Student: One methionine, on a helix of this bacterial anti-sigma factor antagonist, is surrounded by side chains from our 92-residue minibinder. Here are the sequences.

Target: MEITVKTVEHVTVFEIVGDIDGKTAPQVLENVKAEAPSGGKVLLDMSQVPYMSSAGLRVLLSIYRYVSGGHGSLVLTGLNEEIKDTMDMTGFLSQFTTCDTVAEGIQALSD

Starting binder: GQEVDMEIEKIPSFLIVRMPYSQLKDGMILEVIVRVNGHNKLLTLTIEKLPKGRLKILVTLENLDDPKKPPRSAPMYADELEPEVELVVKVN

In silico complex, binder last:
């Protein structure tokens, strides 16, 4: 799994490529903690994530709590339909702001 | 028949299901009726083993007291790195 970090219009964008499972998910949280400004706008681009385990979902919740606890905002973009279905079944989808594209996610964080 | 040490924790709006990974076998179907907020719900877990030690667990939740609503289903995934599989299922 590879993570690329960049800033776009005051949003810290984390582009994630590959599977999010119990082995890889902690890397996402560590990158958010290291790179996202306190109180900042965070976008996780998941358009290149084909697979997410239940452990990965629990780490996404940890990221949400970390960002929200710092008074920041979090958006997820590019979720495939299977991952959306999993997140909806857990009730966690409603905890996240989700958009289809990075551009839409940046716009949502700007409003 | 099925020998799985399944633990179910009920909290408002959710079920937390815990099972040892080592006890889950390909083709296994686990069914349990859970009473949540005065409603009987059927939780069905259908286990499929995938390559790389992964499990696909099709989770189906049906409200037995409201037959007009279709069951809700979604896949959840676990792997051998998780010795205890933990699933979170929204009950509403």
């Amino acid at each position: 799994m590879e993570i690329t970090v960049k800033t776009v219009e005051h949003v810290t964008v984390f582009e994630i490529v590959g599977d999010i499972d119990g082995k890889t998910a902690p890397q996402v949280l560590e990158n958010v903690k290291a790179e996202a400004p306190s109180g900042g706008k965070v976008l996780l681009d998941m358009s290149q994530v084909p697979y997410m385990s239940s452990a990965g979902l629990r780490v996404l919740l940890s990221i949400y709590r970390y960002v929200s606890g710092g008074h920041g905002s979090l958006v997820l973009t590019g979720l495939n339909e299977e991952i959306k279905d999993t997140m909806d079944m857990t009730g966690f989808l409603s905890q996240f702001t989700t958009c289809d594209t990075v551009a839409e996610g940046i716009q949502a964080l700007s409003d | 028949g099925q020998e799985v040490d399944m633990e179910i924790e009920k909290i408002p709006s959710f079920l937390i299901v815990r099972m040892p990974y080592s006890q889950l076998k390909d083709g296994m179907i686990l069914e349990v009726i859970v009473r949540v907020n005065g409603h009987n719900k059927l939780l069905t877990l259908t286990i499929e083993k995938l390559p790389k030690g992964r499990l696909k667990i099709l989770v189906t939740l049906e409200n037995l007291d409201d037959p007009k609503k279709p069951p809700r289903s979604a896949p959840m995934y676990a792997d051998e790195l998780e010795p205890e599989v933990e699933l979170v299922v929204k009950v509403n």

Tutor: That is the target's Met89, which meets three binder strands. Bear in mind that every structure here, and every gain or loss in binding, comes from computation, with no measurement to confirm it.

Student: Binder Val89 also rests against target Met89. What does Val89Glu do?

Tutor: The variant is a much poorer predicted binder, with no reliable placement on the target. A carboxylate is probably costly beside that nonpolar side chain. The starting design remains the incumbent, our best so far.

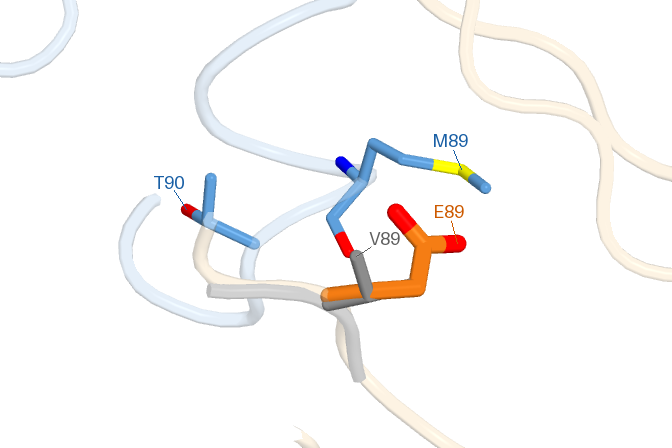
Val89Glu, laid onto the earlier pose, near target Met89 and Thr90, with old side chains gray, new ones orange and target residues blue. Each close-up shows one of several predicted models, with close polar atoms joined by dashes; the text goes by what most predictions agree on, which may be fewer bonds.

Student: Binder Arg54 forms salt bridges to target Asp19 and Asp21 and lies against Tyr51, while binder Glu86 grazes target Ser54 and Arg58. What about Arg54Lys with Glu86Leu?

Tutor: This too is a far poorer predicted binder, and its position is uncertain. Lysine keeps the charge but may not span two aspartates as arginine's broad tip can, though either substitution could be responsible.

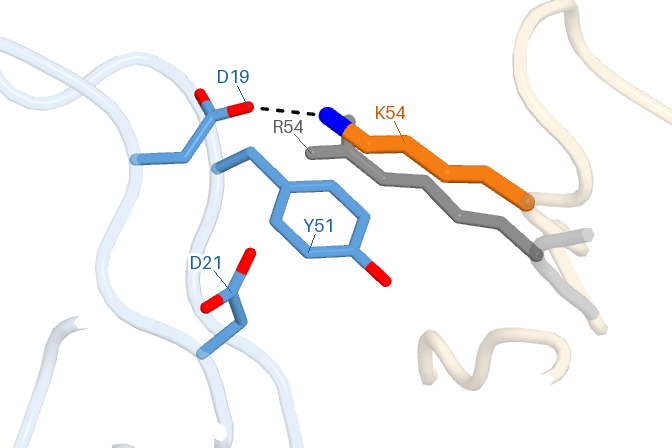
Arg54Lys with target Asp19, Asp21 and Tyr51.

Student: And Val59Ile with Lys90Arg? The binder's valine touches target Met89; its lysine makes a backbone hydrogen bond to Met89 and touches Gly91.

Tutor: The result is a poorer predicted binder. Those contacts survive, Arg90 adds a salt bridge and hydrogen bond to target Asp88, and binder Arg72 bonds to Met89's backbone. The contacts don't explain the decline.

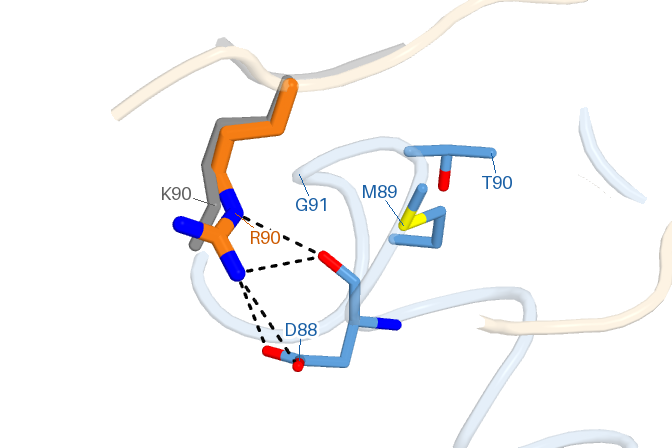
Lys90Arg with target Asp88, Met89, Thr90 and Gly91.

Student: Binder Tyr77 lies against target Tyr51 and Glu82, hydrogen-bonds to that glutamate, and pairs its backbone with target Ser54. Suppose Tyr77Leu accompanies Arg54Met, replacing the arginine at the two aspartates.

Tutor: That makes a far poorer predicted binder, without a dependable pose. Both replacements are nonpolar, so losing the charge, the hydroxyl or both may be the cause.

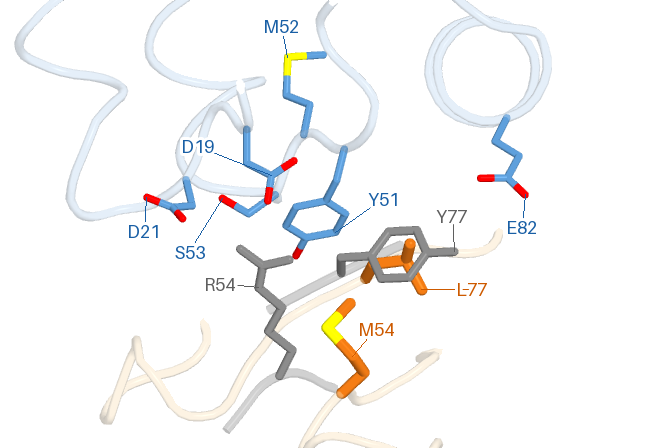
Tyr77Leu and Arg54Met with target Asp19, Asp21, Tyr51, Met52, Ser53 and Glu82.

Student: Binder Leu87 only brushes target Ser54, and binder Val88 sits against target Phe92. How do Leu87Glu and Val88Thr fare?

Tutor: Together they give a better predicted binder, which becomes the incumbent. Glu87 hydrogen-bonds to Ser54, and Thr88, shaped much like valine, still meets Phe92. A polar partner for the serine plausibly helps, but neither substitution is tested alone.

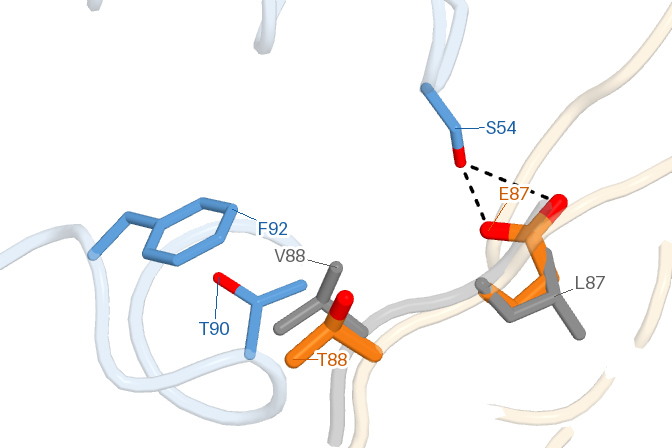
Val88Thr and Leu87Glu with target Ser54, Thr90 and Phe92.

Student: Now Arg54Ile with Lys90Arg, changing the binder's partner for target Asp19 and Asp21 and its lysine beside target Met89 and Gly91?

Tutor: It is a much poorer predicted binder. Ile54 still touches target Tyr51 but forms neither salt bridge, and Arg90 keeps the lysine's contacts. Binder Thr88 leaves target Phe92, while binder Phe14 and Asp79 reach target Gly91 and Gly22. I suspect the lost salt bridges, although Arg90 may contribute.

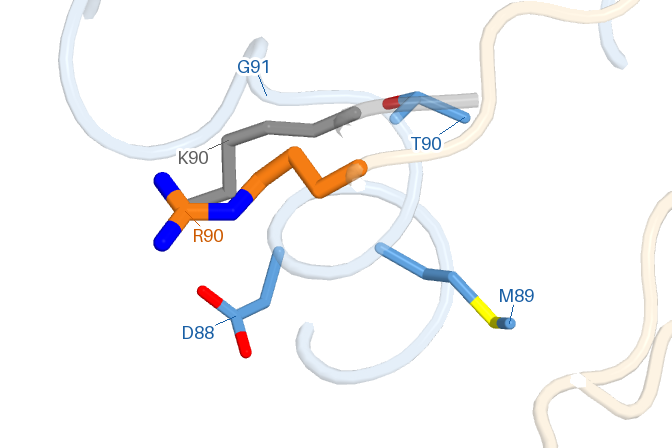
Lys90Arg with target Asp88, Met89, Thr90 and Gly91.

Student: Binder Glu82 began against target Ala55, with a salt bridge to Arg58, and binder Glu86 now bonds to Arg58 through its backbone. What follows from Glu82Arg and Glu86Ala?

Tutor: A far poorer predicted binder, for which no convincing complex emerges. Removing two acids and adding a positive charge near the target's arginine probably creates repulsion.

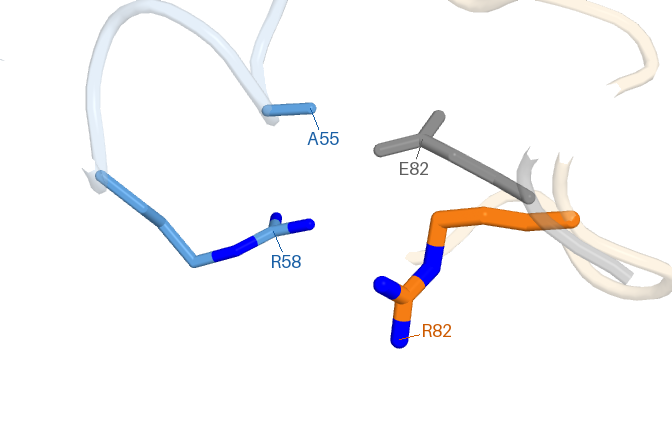
Glu82Arg with target Ala55 and Arg58.

Student: Binder Glu62 has no lasting contact with the target. What about Glu62Arg?

Tutor: This one is a better predicted binder and takes over as incumbent. Arg62 makes no lasting contact either, and binder Val89 slips from target Met89. The contacts offer no explanation; an effect on overall charge or the binder's fold is only a guess.

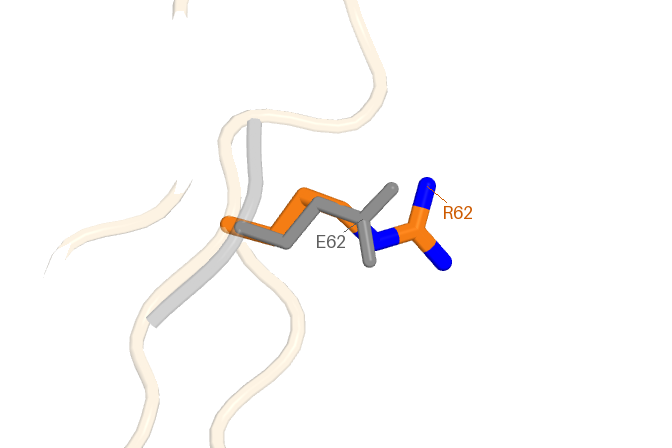
Glu62Arg, with no target residue close enough to draw.

Student: Binder Ile11 has no regular target partner, and binder Leu81, in a loop, leans on target Lys23. How about Ile11Lys with Leu81Asp?

Tutor: The pair yields a better predicted binder, and both are carried forward. Lys11 still has no partner, and Asp81 stays against Lys23. Binder Asp79 gains hydrogen bonds to target Tyr51 and Ser53, and binder Lys90 a salt bridge to target Asp88. An acid may suit the nearby lysine, though no salt bridge appears there and the credit cannot be divided.

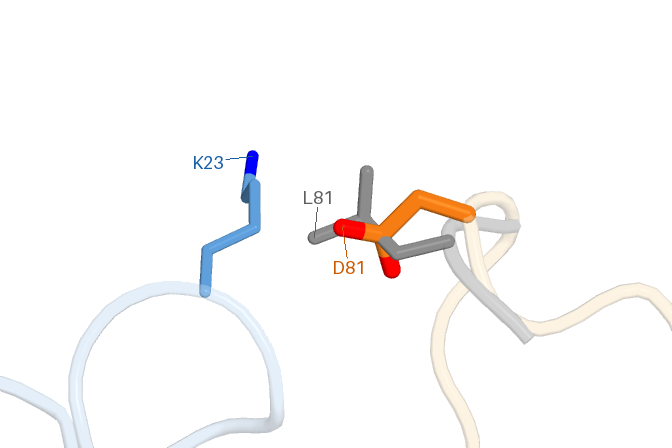
Leu81Asp with target Lys23.

Student: What if Glu86Val comes alone, where the binder's backbone bonds to target Arg58?

Tutor: It is neither a better nor a poorer predicted binder, so the incumbent stays. Val86 keeps the bond, which needs no particular side chain. That suggests the earlier losses involving this position owed more to the accompanying substitutions.

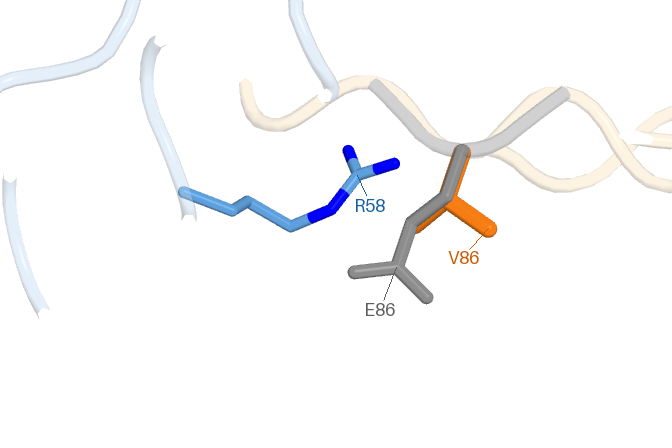
Glu86Val with target Arg58.

Student: Binder Arg72 lies along target Met89, and binder Ala78 just reaches target Tyr51. What do Arg72Lys and Ala78Leu give?

Tutor: A poorer predicted binder. Both keep those contacts, but their surroundings rearrange. Binder Asp79 trades target Tyr51 for Asp21 and Gly22, binder Glu80 replaces Asp81 at target Lys23, and binder Glu86 loses target Arg58. The new arrangement may fit less well, whichever substitution drives it.

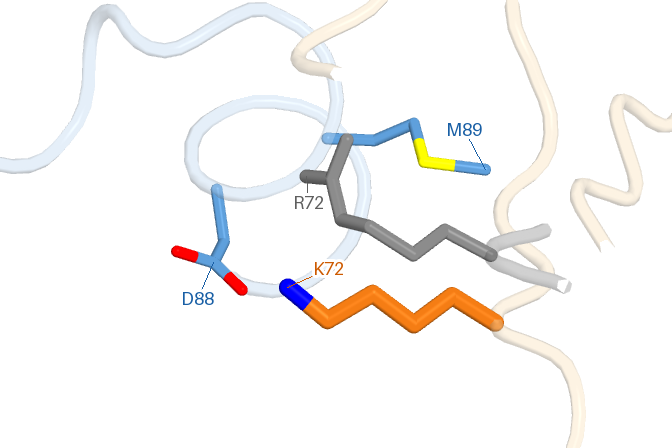
Arg72Lys with target Asp88 and Met89.

Student: Consider Arg54Lys with Glu87Met. These binder residues hold the target's two aspartates and its Ser54, respectively.

Tutor: The variant is a far poorer predicted binder. Lys54 keeps Asp19 and Tyr51 but misses Asp21, and Met87 merely grazes the serine. Either loss could matter, and the first fits the idea that charge alone cannot replace arginine.

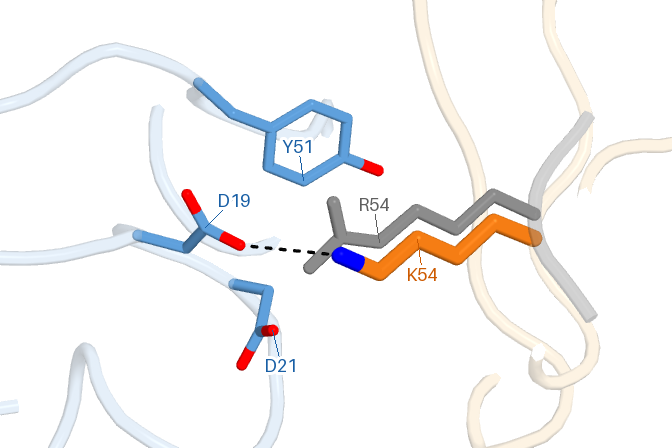
Arg54Lys with target Asp19, Asp21 and Tyr51.

Student: And Tyr77Pro with Lys90Glu? The binder's tyrosine now contacts target Tyr51, Ser53, Ser54 and Glu82, and its lysine contacts target Asp88, Met89 and Gly91.

Tutor: No trustworthy pose is found for this much poorer predicted binder. Proline lacks both the aromatic ring and a backbone hydrogen to donate, while glutamate would face the like charge of Asp88. Either might be enough.

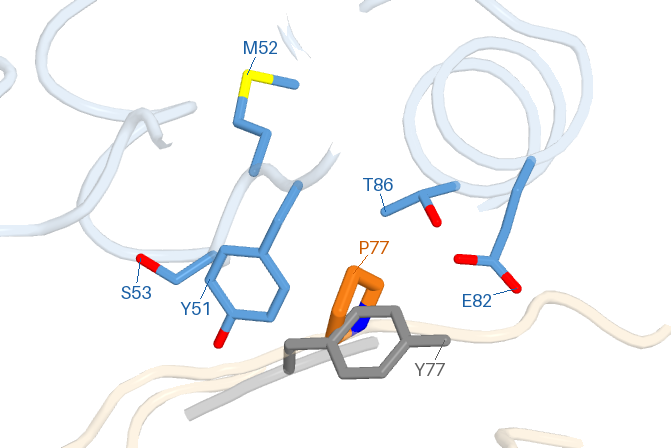
Tyr77Pro, laid onto the earlier pose, with target Tyr51, Met52, Ser53, Glu82 and Thr86.

Student: Binder Met76 presses on target Met89. Binder Asp79 bonds to target Tyr51 and Ser53 but sits near the like-charged Asp21. What about Met76Ser with Asp79Tyr?

Tutor: They make a far poorer predicted binder, with no clear binding position. Serine probably leaves Met89 less covered, and tyrosine may be too bulky for the polar spot the aspartate fills.

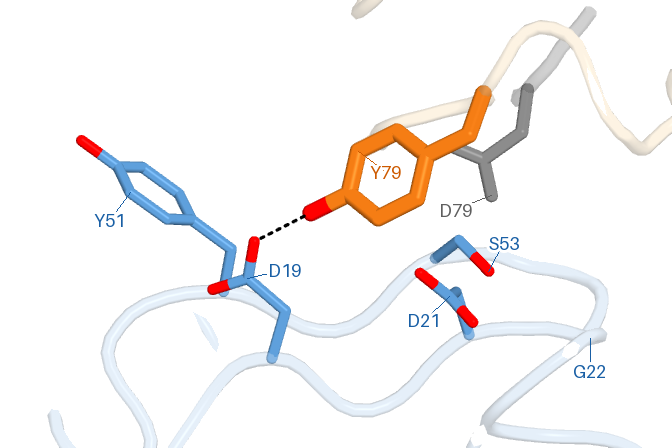
Asp79Tyr with target Asp19, Asp21, Gly22, Tyr51 and Ser53.

Student: Binder Ala74 sits against target Asp85 and Met89. How does Ala74Phe do?

Tutor: By itself it produces a much poorer predicted binder. Phe74 touches Met89 but not Asp85, binder Pro75 loses target Glu82, and binder Met76 loses Met89. The ring seems to wedge the strand away from the helix.

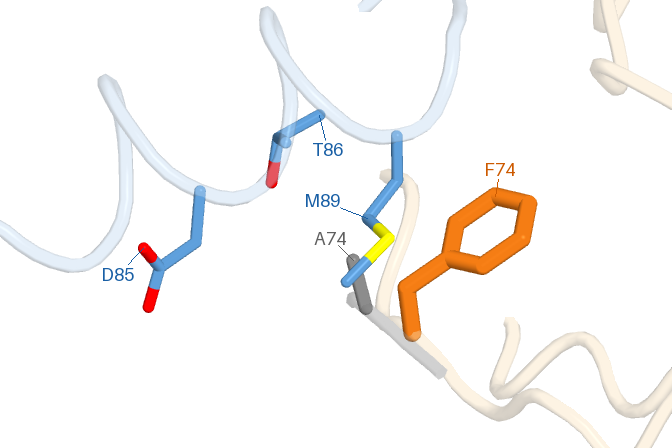
Ala74Phe with target Asp85, Thr86 and Met89.

Student: And Asp81Tyr, in the binder loop touching target Lys23?

Tutor: That is a poorer predicted binder. Tyr81 contacts target Gly22 as well as Lys23, but binder Asp79 exchanges its bond to target Tyr51 for one to Gly22's backbone. A small acid appears to suit this spot better than a large ring.

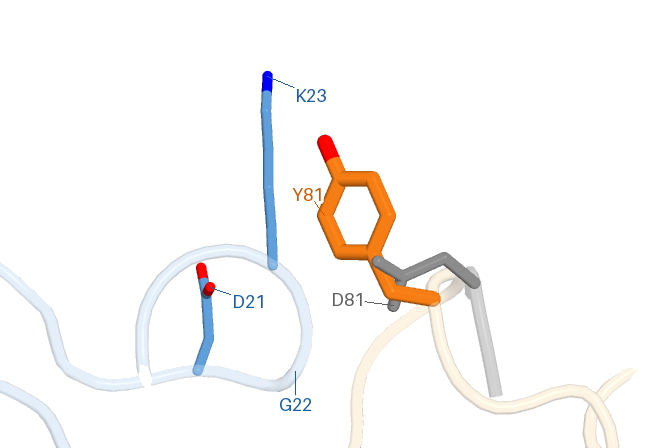
Asp81Tyr with target Asp21, Gly22 and Lys23.

Student: Binder Val89 now only skims target Met89 and Thr90, while binder Lys90 holds target Asp88, Met89 and Gly91. What about Val89Gln with Lys90Phe?

Tutor: The complex shifts, and the variant is a far poorer predicted binder. Gln89 bonds to Met89's backbone, but Phe90 finds no stable partner. Binder Arg72, Ala74 and Pro75 lose packing contacts, and new polar links to target Ser54, Arg58 and Thr90 apparently cannot compensate. Losing the lysine's attachments may permit the shift.

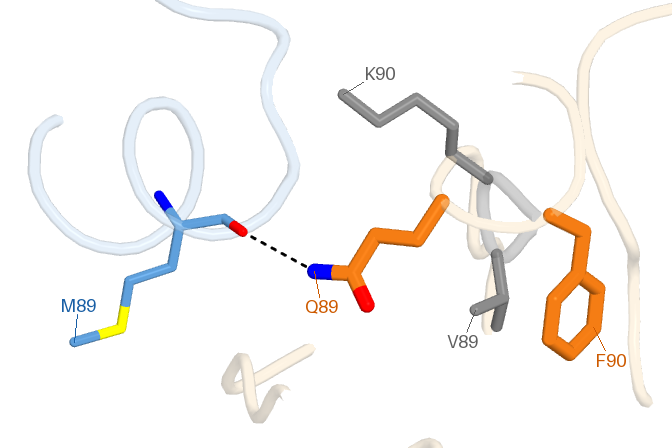
Lys90Phe and Val89Gln near target Met89, with the old binder laid onto the new pose.

Student: Binder Asp79 bonds to target Tyr51 and Ser53, and binder Glu82 now just touches target Ala55. What do Asp79Glu and Glu82Asp do?

Tutor: They give about as good a predicted binder as the incumbent, which stays. Glu79 keeps Ser53, gives up Tyr51, touches the like-charged Asp21 and bonds to Gly22's backbone. Asp82 swaps Ala55 for a salt bridge to target Arg58. Either acid length seems tolerable, unless opposing effects cancel.

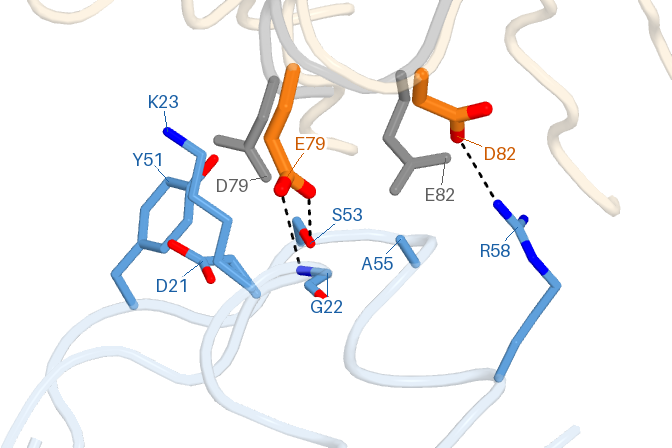
Asp79Glu and Glu82Asp with target Asp21, Gly22, Lys23, Tyr51, Ser53, Ala55 and Arg58.

Student: Which design is best overall?

Tutor: The one carrying Ile11Lys, Glu62Arg, Leu81Asp, Leu87Glu and Val88Thr. It is a far better predicted binder than the start, with a confidently modelled interface.

Its sequence: GQEVDMEIEKKPSFLIVRMPYSQLKDGMILEVIVRVNGHNKLLTLTIEKLPKGRLKILVTLRNLDDPKKPPRSAPMYADEDEPEVEETVKVN

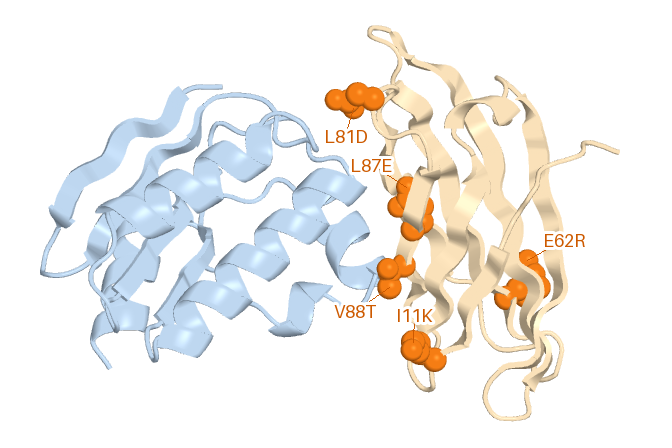
The final complex, with the target pale blue, the binder pale orange and side chains that differ from the start as orange spheres.

Student: So what does this target want from a binder?

Tutor: The predictions favor enclosing target Met89 with the binder's Val59, Met76, the long stem of Arg72 and a small residue at 74. They favor binder Arg54 across target Asp19 and Asp21, Tyr77 against target Tyr51, Ser54 and Glu82, and Lys90 beside target Asp88, with backbone bonds from 77 and 90 securing the strands.

Around that core, they favor acids at binder positions 79, 81, 82 and 87, facing target Ser53, Lys23, Arg58 and Ser54, respectively. Binder Thr88 fits against target Phe92, and position 86 accepts valine as readily as glutamate. Arginine at 62 is favored without any direct contact.

Single substitutions argue against a large ring at binder 74 or 81 and an acid at 89. Paired ones suggest, less firmly, avoiding any replacement of Arg54, Tyr77 or Lys90, and a positive charge at 82. Extra contacts are no guarantee of better predicted binding, especially when they displace existing ones.